The target is the bacterial transcriptional activator HlyU.

Target sequence: MNIELMQERADHAVVLLKALANERRLFILCYLLNEGEMCVGEMNKKLGLSQSALSQHLAWLRKDNLVTTRKEAQTVFYSLKSDEVREMIHLLNNIYCH

Starting minibinder sequence: DNVLSKKARKDFKRKLRKQVNKLNKFPTEETVIEIFLVEALPIFMELRKELGEDEFYSEESTEILKKVFLELVEVLKEVAEEVEKENAERRKAQ

Predicted complex (target, then binder):
């Protein structure tokens, strides 16, 4: 990654920063980094959000390609989308998510 | 012509320099960029609070937020150039 590439991909960077400009979404991403993957029930217990609020955050994160899902029977598991996302969340975790 | 005030850009540069200076080694461009991204996020969080949820996440705001991001990248360029010169001077002092 270099500065010239960041300027060329400013649209992508803005989408990412808009998605991350929410403390609850940052905490979701930090939990996914530390646990590898989580189902909605586990996240709900950790975060204390309403079911609807958590669903909205997860839908947002999925739309912006920050998280991905897999299904196992009736359960949906969320995880971070890529190694690039993991590396970025790792930096933020050291500052915002202790 | 800038969206961010001169004060806001100076404040961002000061915070970015402070974090880069904590490394105490020869910082690379990649490391400065990583710190830049971390320091840019609070700016966007502040903008979300100032504009409100509806405006901040609207399609109309995307062009303004892009201008903000690019103005912050100009500060990043300044810091990256300063760090490169500082690294070169430190090598000569050896």
């Amino acid at each position: 990654m270099n500065i010239e590439l960041m300027q060329e991909r400013a649209d992508h960077a803005v989408v990412l920063l808009k998605a991350l400009a929410n403390e609850r979404r940052l905490f979701i991403l930090c939990y996914l980094l530390n646990e590898g993957e989580m189902c909605v029930g586990e996240m709900n217990k950790k975060l204390g959000l309403s079911q609807s609020a958590l669903s909205q955050h997860l839908a947002w994160l999925r739309k912006d390609n920050l998280v991905t899902t897999r299904k196992e029977a009736q359960t949906v598991f969320y995880s971070l989308k890529s190694d690039e996302v993991r590396e970025m969340i790792h930096l933020l975790n050291n500052i915002y998510c202790h | 012509d800038n969206v961010l005030s001169k004060k806001a850009r100076k404040d961002f540069k000061r915070k970015l320099r402070k974090q880069v200076n904590k490394l105490n080694k020869f910082p690379t461009e990649e490391t400065v960029i990583e710190i830049f991204l971390v320091e840019a996020l609070p700016i966007f969080m502040e903008l979300r609070k100032e504009l409100g949820e509806d405006e901040f996440y609207s399609e109309e705001s995307t062009e303004i937020l892009k201008k903000v991001f690019l103005e912050l990248v100009e500060v990043l360029k300044e810091v990256a150039e300063e760090v490169e010169k500082e690294n070169a001077e430190r090598r000569k002092a050896q």

Every structure and effect described here comes from a computed prediction of the interface, not from measurement.

In your opinion, do the binder mutations Ile33 to Val, Glu34 to Phe, Phe44 to Asp and Lys77 to Arg together push predicted affinity up or down?

Prediction: Far down, and the variant cannot be placed reliably on the target. In the starting binder, Ile33 and Lys77 touch the target's N-terminal region, Glu34 meets its Leu91, and Phe44 rests against its Leu17. Putting a charged aspartate beside that leucine is plausibly costly, but no single mutation can be blamed. The starting binder remains the parent sequence, on which the next variant is built.

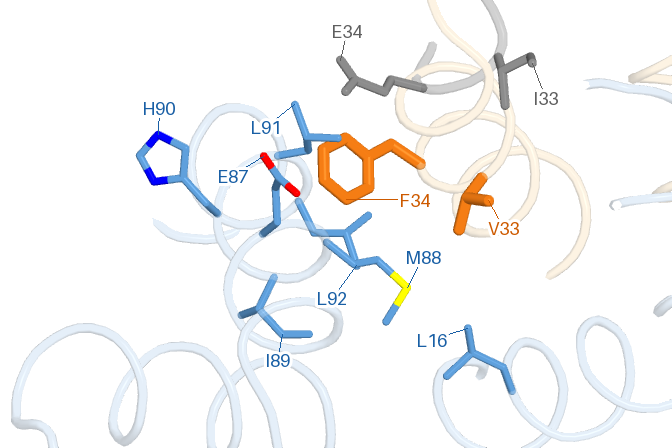
Ile33 to Val and Glu34 to Phe, overlaid on the earlier pose near target Met88, Leu91 and Leu92, with old side chains gray, new ones orange and target residues blue. Throughout, dashed lines are the polar contacts of just the one model drawn; only those that persist from model to model count as bonds in the text.

Is the modelled effect of Thr31 to Gln plus Asn87 to Gln on affinity positive, negative, or null?

Prediction: Essentially null, so neither is kept. These binder positions make no lasting contact with the target before or after. Binder Glu29 gains a contact with target Asn2, to no evident benefit.

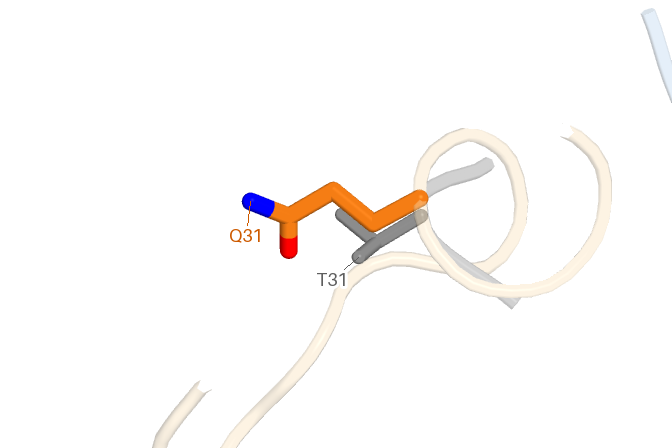
Thr31 to Gln, with the old binder overlaid on the new pose and no target residue close enough to draw.

Does Thr31 to Gln alone make this a weaker predicted binder of HlyU?

Prediction: No, binding looks unchanged, and the parent sequence stays. One polar side chain replaces another at a position that does not engage the target.

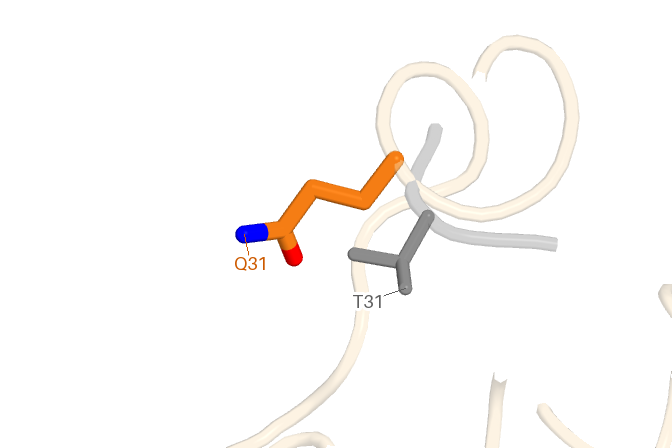
Thr31 to Gln, with no target residue near enough to show.

Which better describes the Tyr57 to Arg variant: a stronger predicted binder than the parent sequence, or a weaker one?

Prediction: A stronger binder, and Arg57 is carried forward. In the binder's third helix, Tyr57 hydrogen-bonds to target Arg25 and the backbone of Lys18, and lies against Trp60. Arginine keeps only the Trp60 contact and brings a like charge close to Arg25, which would ordinarily be unfavorable. However, binder Glu53 now forms a salt bridge with Arg25, so the gain may be indirect.

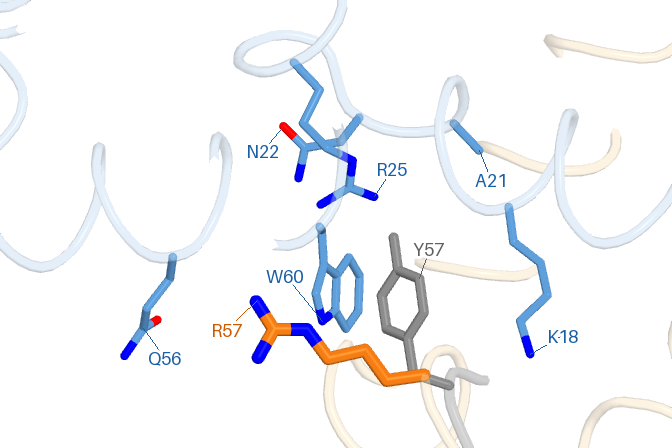
Tyr57 to Arg beside target Lys18, Arg25 and Trp60.

Could you tell me whether Leu23 to Lys with Arg48 to Glu is expected to improve or spoil binding?

Prediction: The pair seems to do neither and is set aside. Binder position 23 lies in a loop and has no steady hold on the target. Arg48, in the second helix, hydrogen-bonds to the backbone of target Ala21 and forms a salt bridge with target Glu23, whereas glutamate only grazes Ala21. The contacts do not explain why this loss is tolerated.

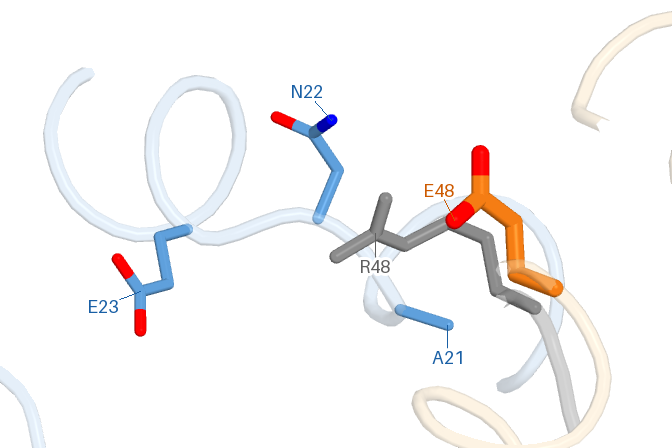
Arg48 to Glu near target Ala21, Asn22 and Glu23.

After Val38 to Phe and Leu65 to Trp, is the binder predicted to bind more or less avidly?

Prediction: Less avidly, it seems, so both are dropped. Phe38 keeps valine's contacts with target Ile95 and Tyr96 and adds packing against the latter. Trp65 keeps leucine's contact with target Lys18 and also reaches Val14. More contact need not mean a better fit, and one or both rings may be too bulky.

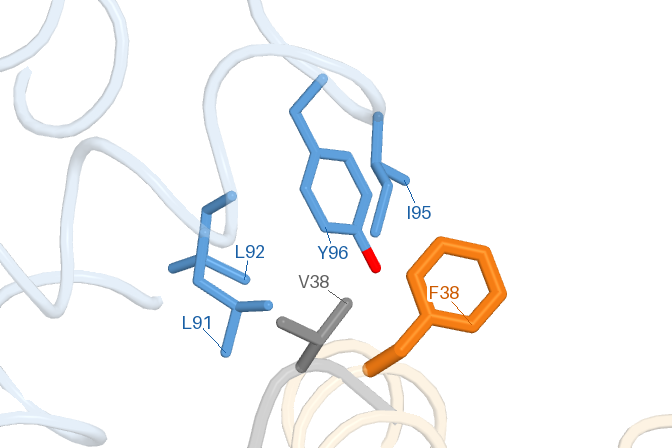
Val38 to Phe among target Leu91, Leu92, Ile95 and Tyr96.

Would you say Arg48 to Gln pushes computed affinity up or down?

Prediction: Neither direction, it seems, and Arg48 stays. Glutamine gives up the bonds to target Ala21 and Glu23 and merely brushes Ala21 and Asn22. This parent sequence apparently can spare those bonds.

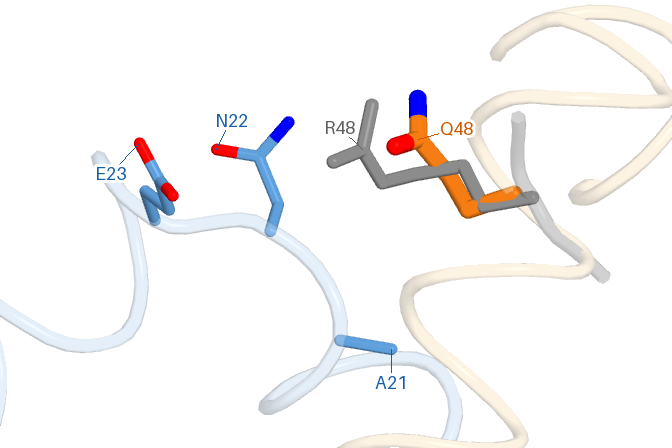
Arg48 to Gln near target Ala21, Asn22 and Glu23.

Is the combined effect of Ile33 to Leu, Phe44 to Ser, Phe56 to Lys and Thr62 to Gln on predicted affinity positive, negative, or null?

Prediction: Strongly negative, with no dependable bound arrangement, and the variant is discarded. In the parent sequence, Phe44 and Phe56 cover target Leu17, Lys18 and Ala21, Thr62 hydrogen-bonds to that lysine, and Ile33 meets target Asn2, Ile3 and Met6. Replacing both rings with polar side chains probably strips away useful nonpolar packing, though the other mutations may contribute.

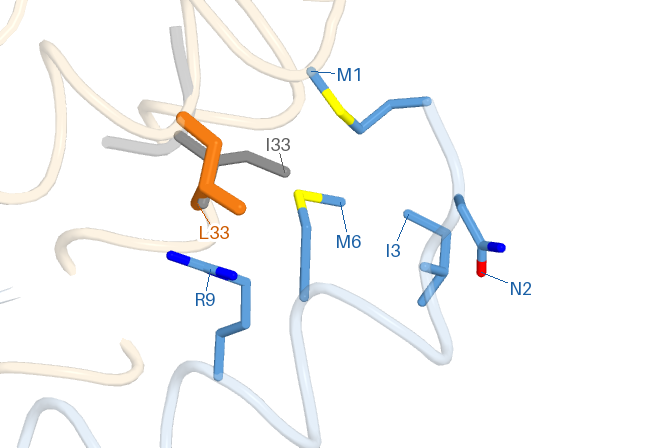
Ile33 to Leu beside target Asn2, Ile3 and Met6.

Does Glu74 to Pro weaken modelled binding?

Prediction: No, it is about the same, and the mutation is not kept. Glu74, in the binder's fourth helix, only skims target Gln7, and proline loses that touch, while binder Phe44 gains contact with target Val14. Proline often disrupts helices, but no net penalty appears here.

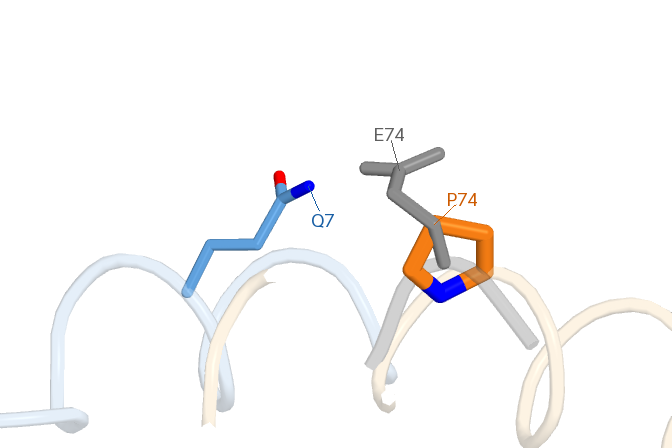
Glu74 to Pro near target Gln7.

Is the Val38 to Ile variant better described as a stronger or a weaker predicted binder than the parent sequence?

Prediction: A stronger one, and it becomes the parent sequence. Both residues, in the binder's second helix, lean on target Ile95 and hydrogen-bond through their backbone to Tyr96. The contacts therefore do not explain the gain, although the extra methyl group may fill space here without the bulk of a ring.

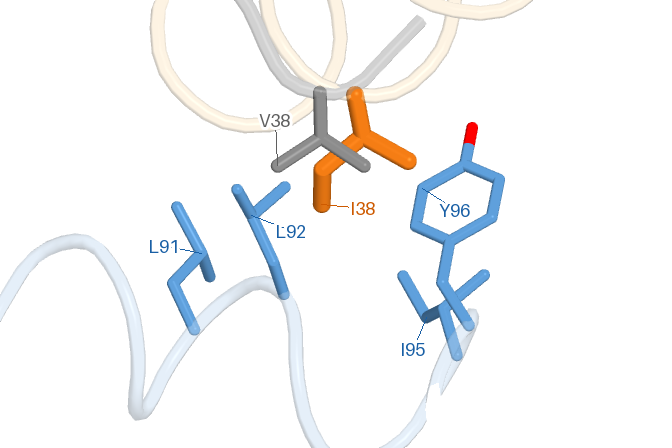
Val38 to Ile among target Leu91, Leu92, Ile95 and Tyr96.

With Ile38 in place, would you expect Arg48 to Glu to improve or spoil binding?

Prediction: It tends to spoil it, so Arg48 is retained. The hydrogen bond to target Ala21 and salt bridge with target Glu23 vanish, leaving faint contact with Ala21 and Asn22. Repulsion from Glu23 is conceivable, but the same mutation is tolerated earlier alongside Leu23 to Lys, so its cost seems to depend on the surrounding sequence.

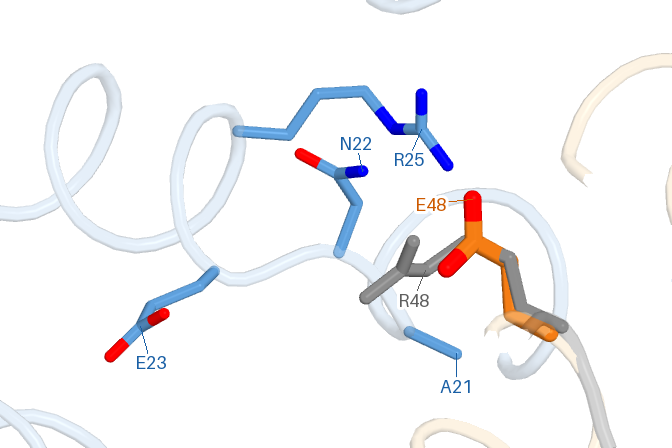
Arg48 to Glu with target Ala21, Asn22, Glu23 and Arg25.

After Arg57 to Asp, does the modelled binder hold the target more or less avidly?

Prediction: Apparently neither, and the parent sequence stands. Asp57 still touches target Trp60 and forms a salt bridge with Arg25, while binder Glu53 loses its contacts with both. One acidic partner replaces another, which may explain the even result. Binder Leu37 also picks up target Met88.

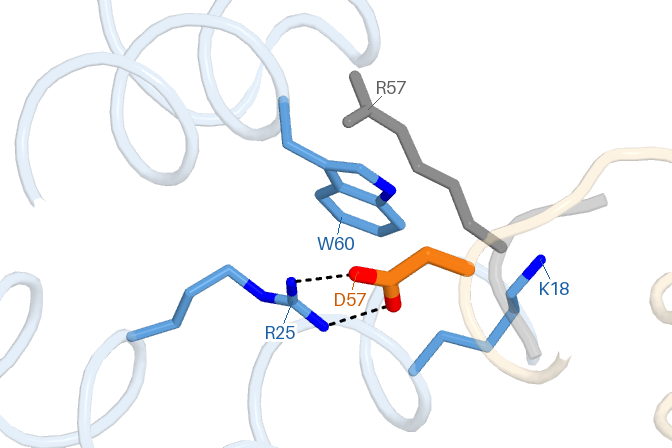
Arg57 to Asp beside target Lys18, Arg25 and Trp60.

Does Glu53 to Met make the binder weaker in the predictions?

Prediction: Yes, far weaker, with no trustworthy placement on the target, so Glu53 stays. In the parent sequence it pairs with target Arg25 and rests on Trp60. Methionine cannot make that salt bridge, and its arrival probably leaves the positive charges of target Arg25 and binder Arg57 uncompensated.

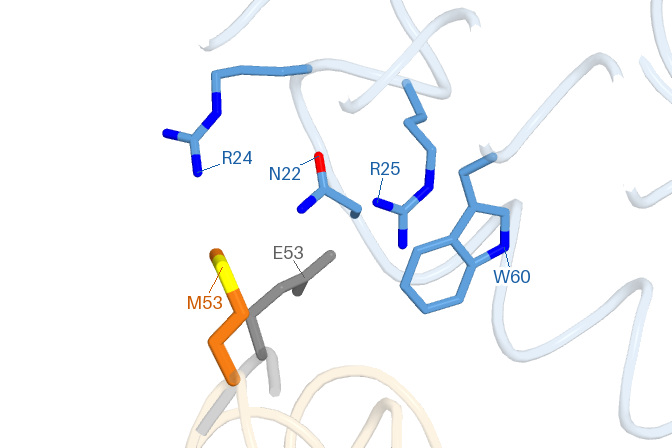
Glu53 to Met near target Arg24, Arg25 and Trp60.

Which better describes a variant with Ile38 to Val, Lys49 to Tyr, Arg57 to Asp and Glu74 to Gly: stronger predicted binding than the parent sequence, or weaker?

Prediction: Stronger, and all four are carried forward. The restored Val38 loses the backbone bond to target Tyr96 but now nestles against Leu91, Leu92 and Tyr96 as well as Ile95. Asp57 takes over target Arg25 from binder Glu53 and adds a backbone hydrogen bond to target Trp60. Tyr49 gives up a salt bridge with target Glu23, and Gly74 a faint touch on target Gln7.

Elsewhere, binder Leu37 and Ala40 reach target Met88 and Leu17 respectively, and binder Glu59 pairs with target Lys63. Since valine earlier trails isoleucine and Asp57 alone is neutral, the credit can only go to the combination.

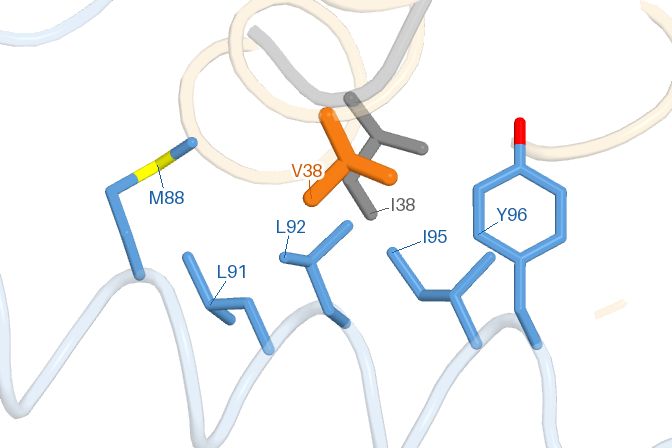
Ile38 to Val among target Met88, Leu91, Leu92, Ile95 and Tyr96.

On this new parent sequence, is Arg48 to Glu expected to improve or spoil binding?

Prediction: It spoils it badly and is not kept. Glutamate again forfeits the bonds to target Ala21 and Glu23. Despite some new contacts elsewhere, binder Val38 also loses target Leu92, and binder Phe56 and Asp57 lose their backbone hydrogen bonds to target Lys18 and Trp60. This wider shift may account for the larger penalty.

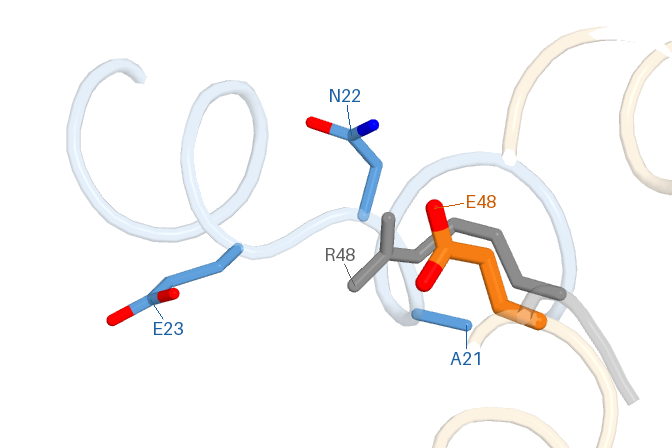
Arg48 to Glu next to target Ala21, Asn22 and Glu23.

After Ile35 to Ala, Phe44 to Ile, Phe56 to Leu and Val75 to Glu, is computed binding more or less avid?

Prediction: Much less avid, with no convincing complex, and the variant is dropped. Binder Ile35 hardly reaches target Ile95 and Val75 makes no stable contact, though both might support the binder's own fold. The phenylalanines cover target Leu17, Lys18 and Ala21. Their replacements are still hydrophobic, hinting that ring size or shape matters, but neither is tested alone.

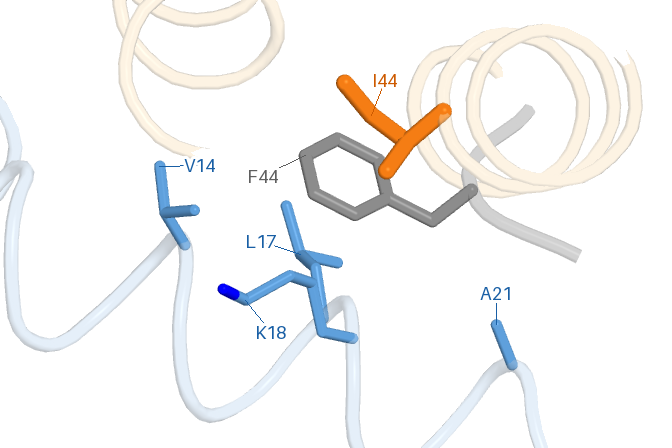
Phe44 to Ile beside target Val14, Leu17, Lys18 and Ala21.

In your view, does Pro42 to Leu together with Arg48 to Glu push predicted affinity up or down?

Prediction: Up, and both are kept. Pro42, in the binder's second helix, has no steady target contact, whereas leucine lies against target Tyr96 and may also make the helix more regular. Glu48 lacks arginine's bonds to target Ala21 and Glu23, but now settles against Ala21 and Asn22 and hydrogen-bonds to the latter. Binder Glu53 gains a hydrogen bond to target His57. Because Glu48 alone is very harmful in the same parent sequence, Leu42 makes the difference here, although its effect alongside Arg48 is untested.

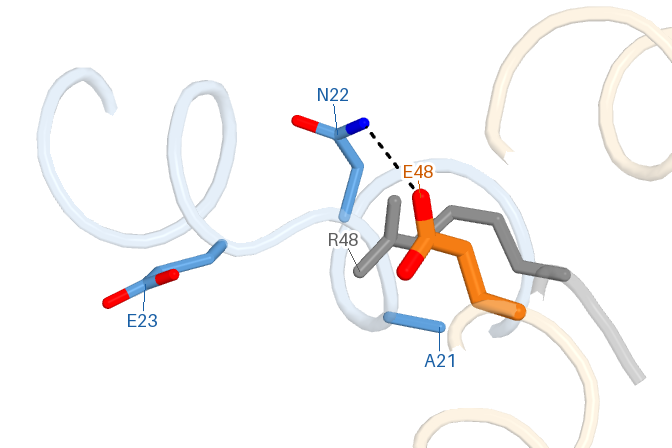
Arg48 to Glu alongside target Ala21, Asn22 and Glu23.

This variant is the best overall, with predicted binding far better than at the start. Its net mutations are Pro42 to Leu, Arg48 to Glu, Lys49 to Tyr, Tyr57 to Asp and Glu74 to Gly.

Final sequence: DNVLSKKARKDFKRKLRKQVNKLNKFPTEETVIEIFLVEALLIFMELEYELGEDEFDSEESTEILKKVFLELVGVLKEVAEEVEKENAERRKAQ

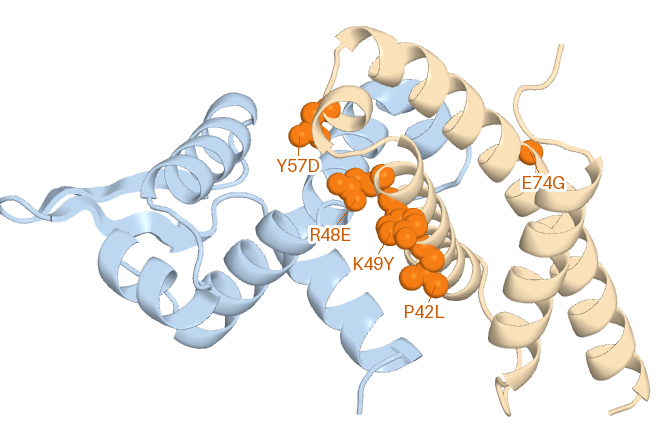
The final complex, with the target pale blue, the binder pale orange and side chains that differ from the start as orange spheres.

Against HlyU, the predictions favor a broad hydrophobic face edged with polar partners. Binder Ile33, Phe36 and Leu37 cover target Met6, while binder Leu41, Phe44, Phe56 and Phe69 line the target helix from Ala10 to Ala21. The target patch from Leu91 to Tyr96 appears to suit a modest branched side chain at binder position 38, with leucine at 42.

Among polar contacts, the predictions favor an acidic residue at binder position 53 or 57 to meet target Arg25. The best design also holds target Lys18 through binder Thr62 and nearby backbone groups, and pairs binder Lys66 with target Asp11. Arginine is the safer choice at position 48 while Pro42 remains, and glutamate appears in an improved variant only with Leu42.

The predictions disfavor removing Glu53 while Arg57 is present. Less certainly, because those mutations come in groups, they also disfavor replacing Phe44 or Phe56, and placing large rings at both 38 and 65.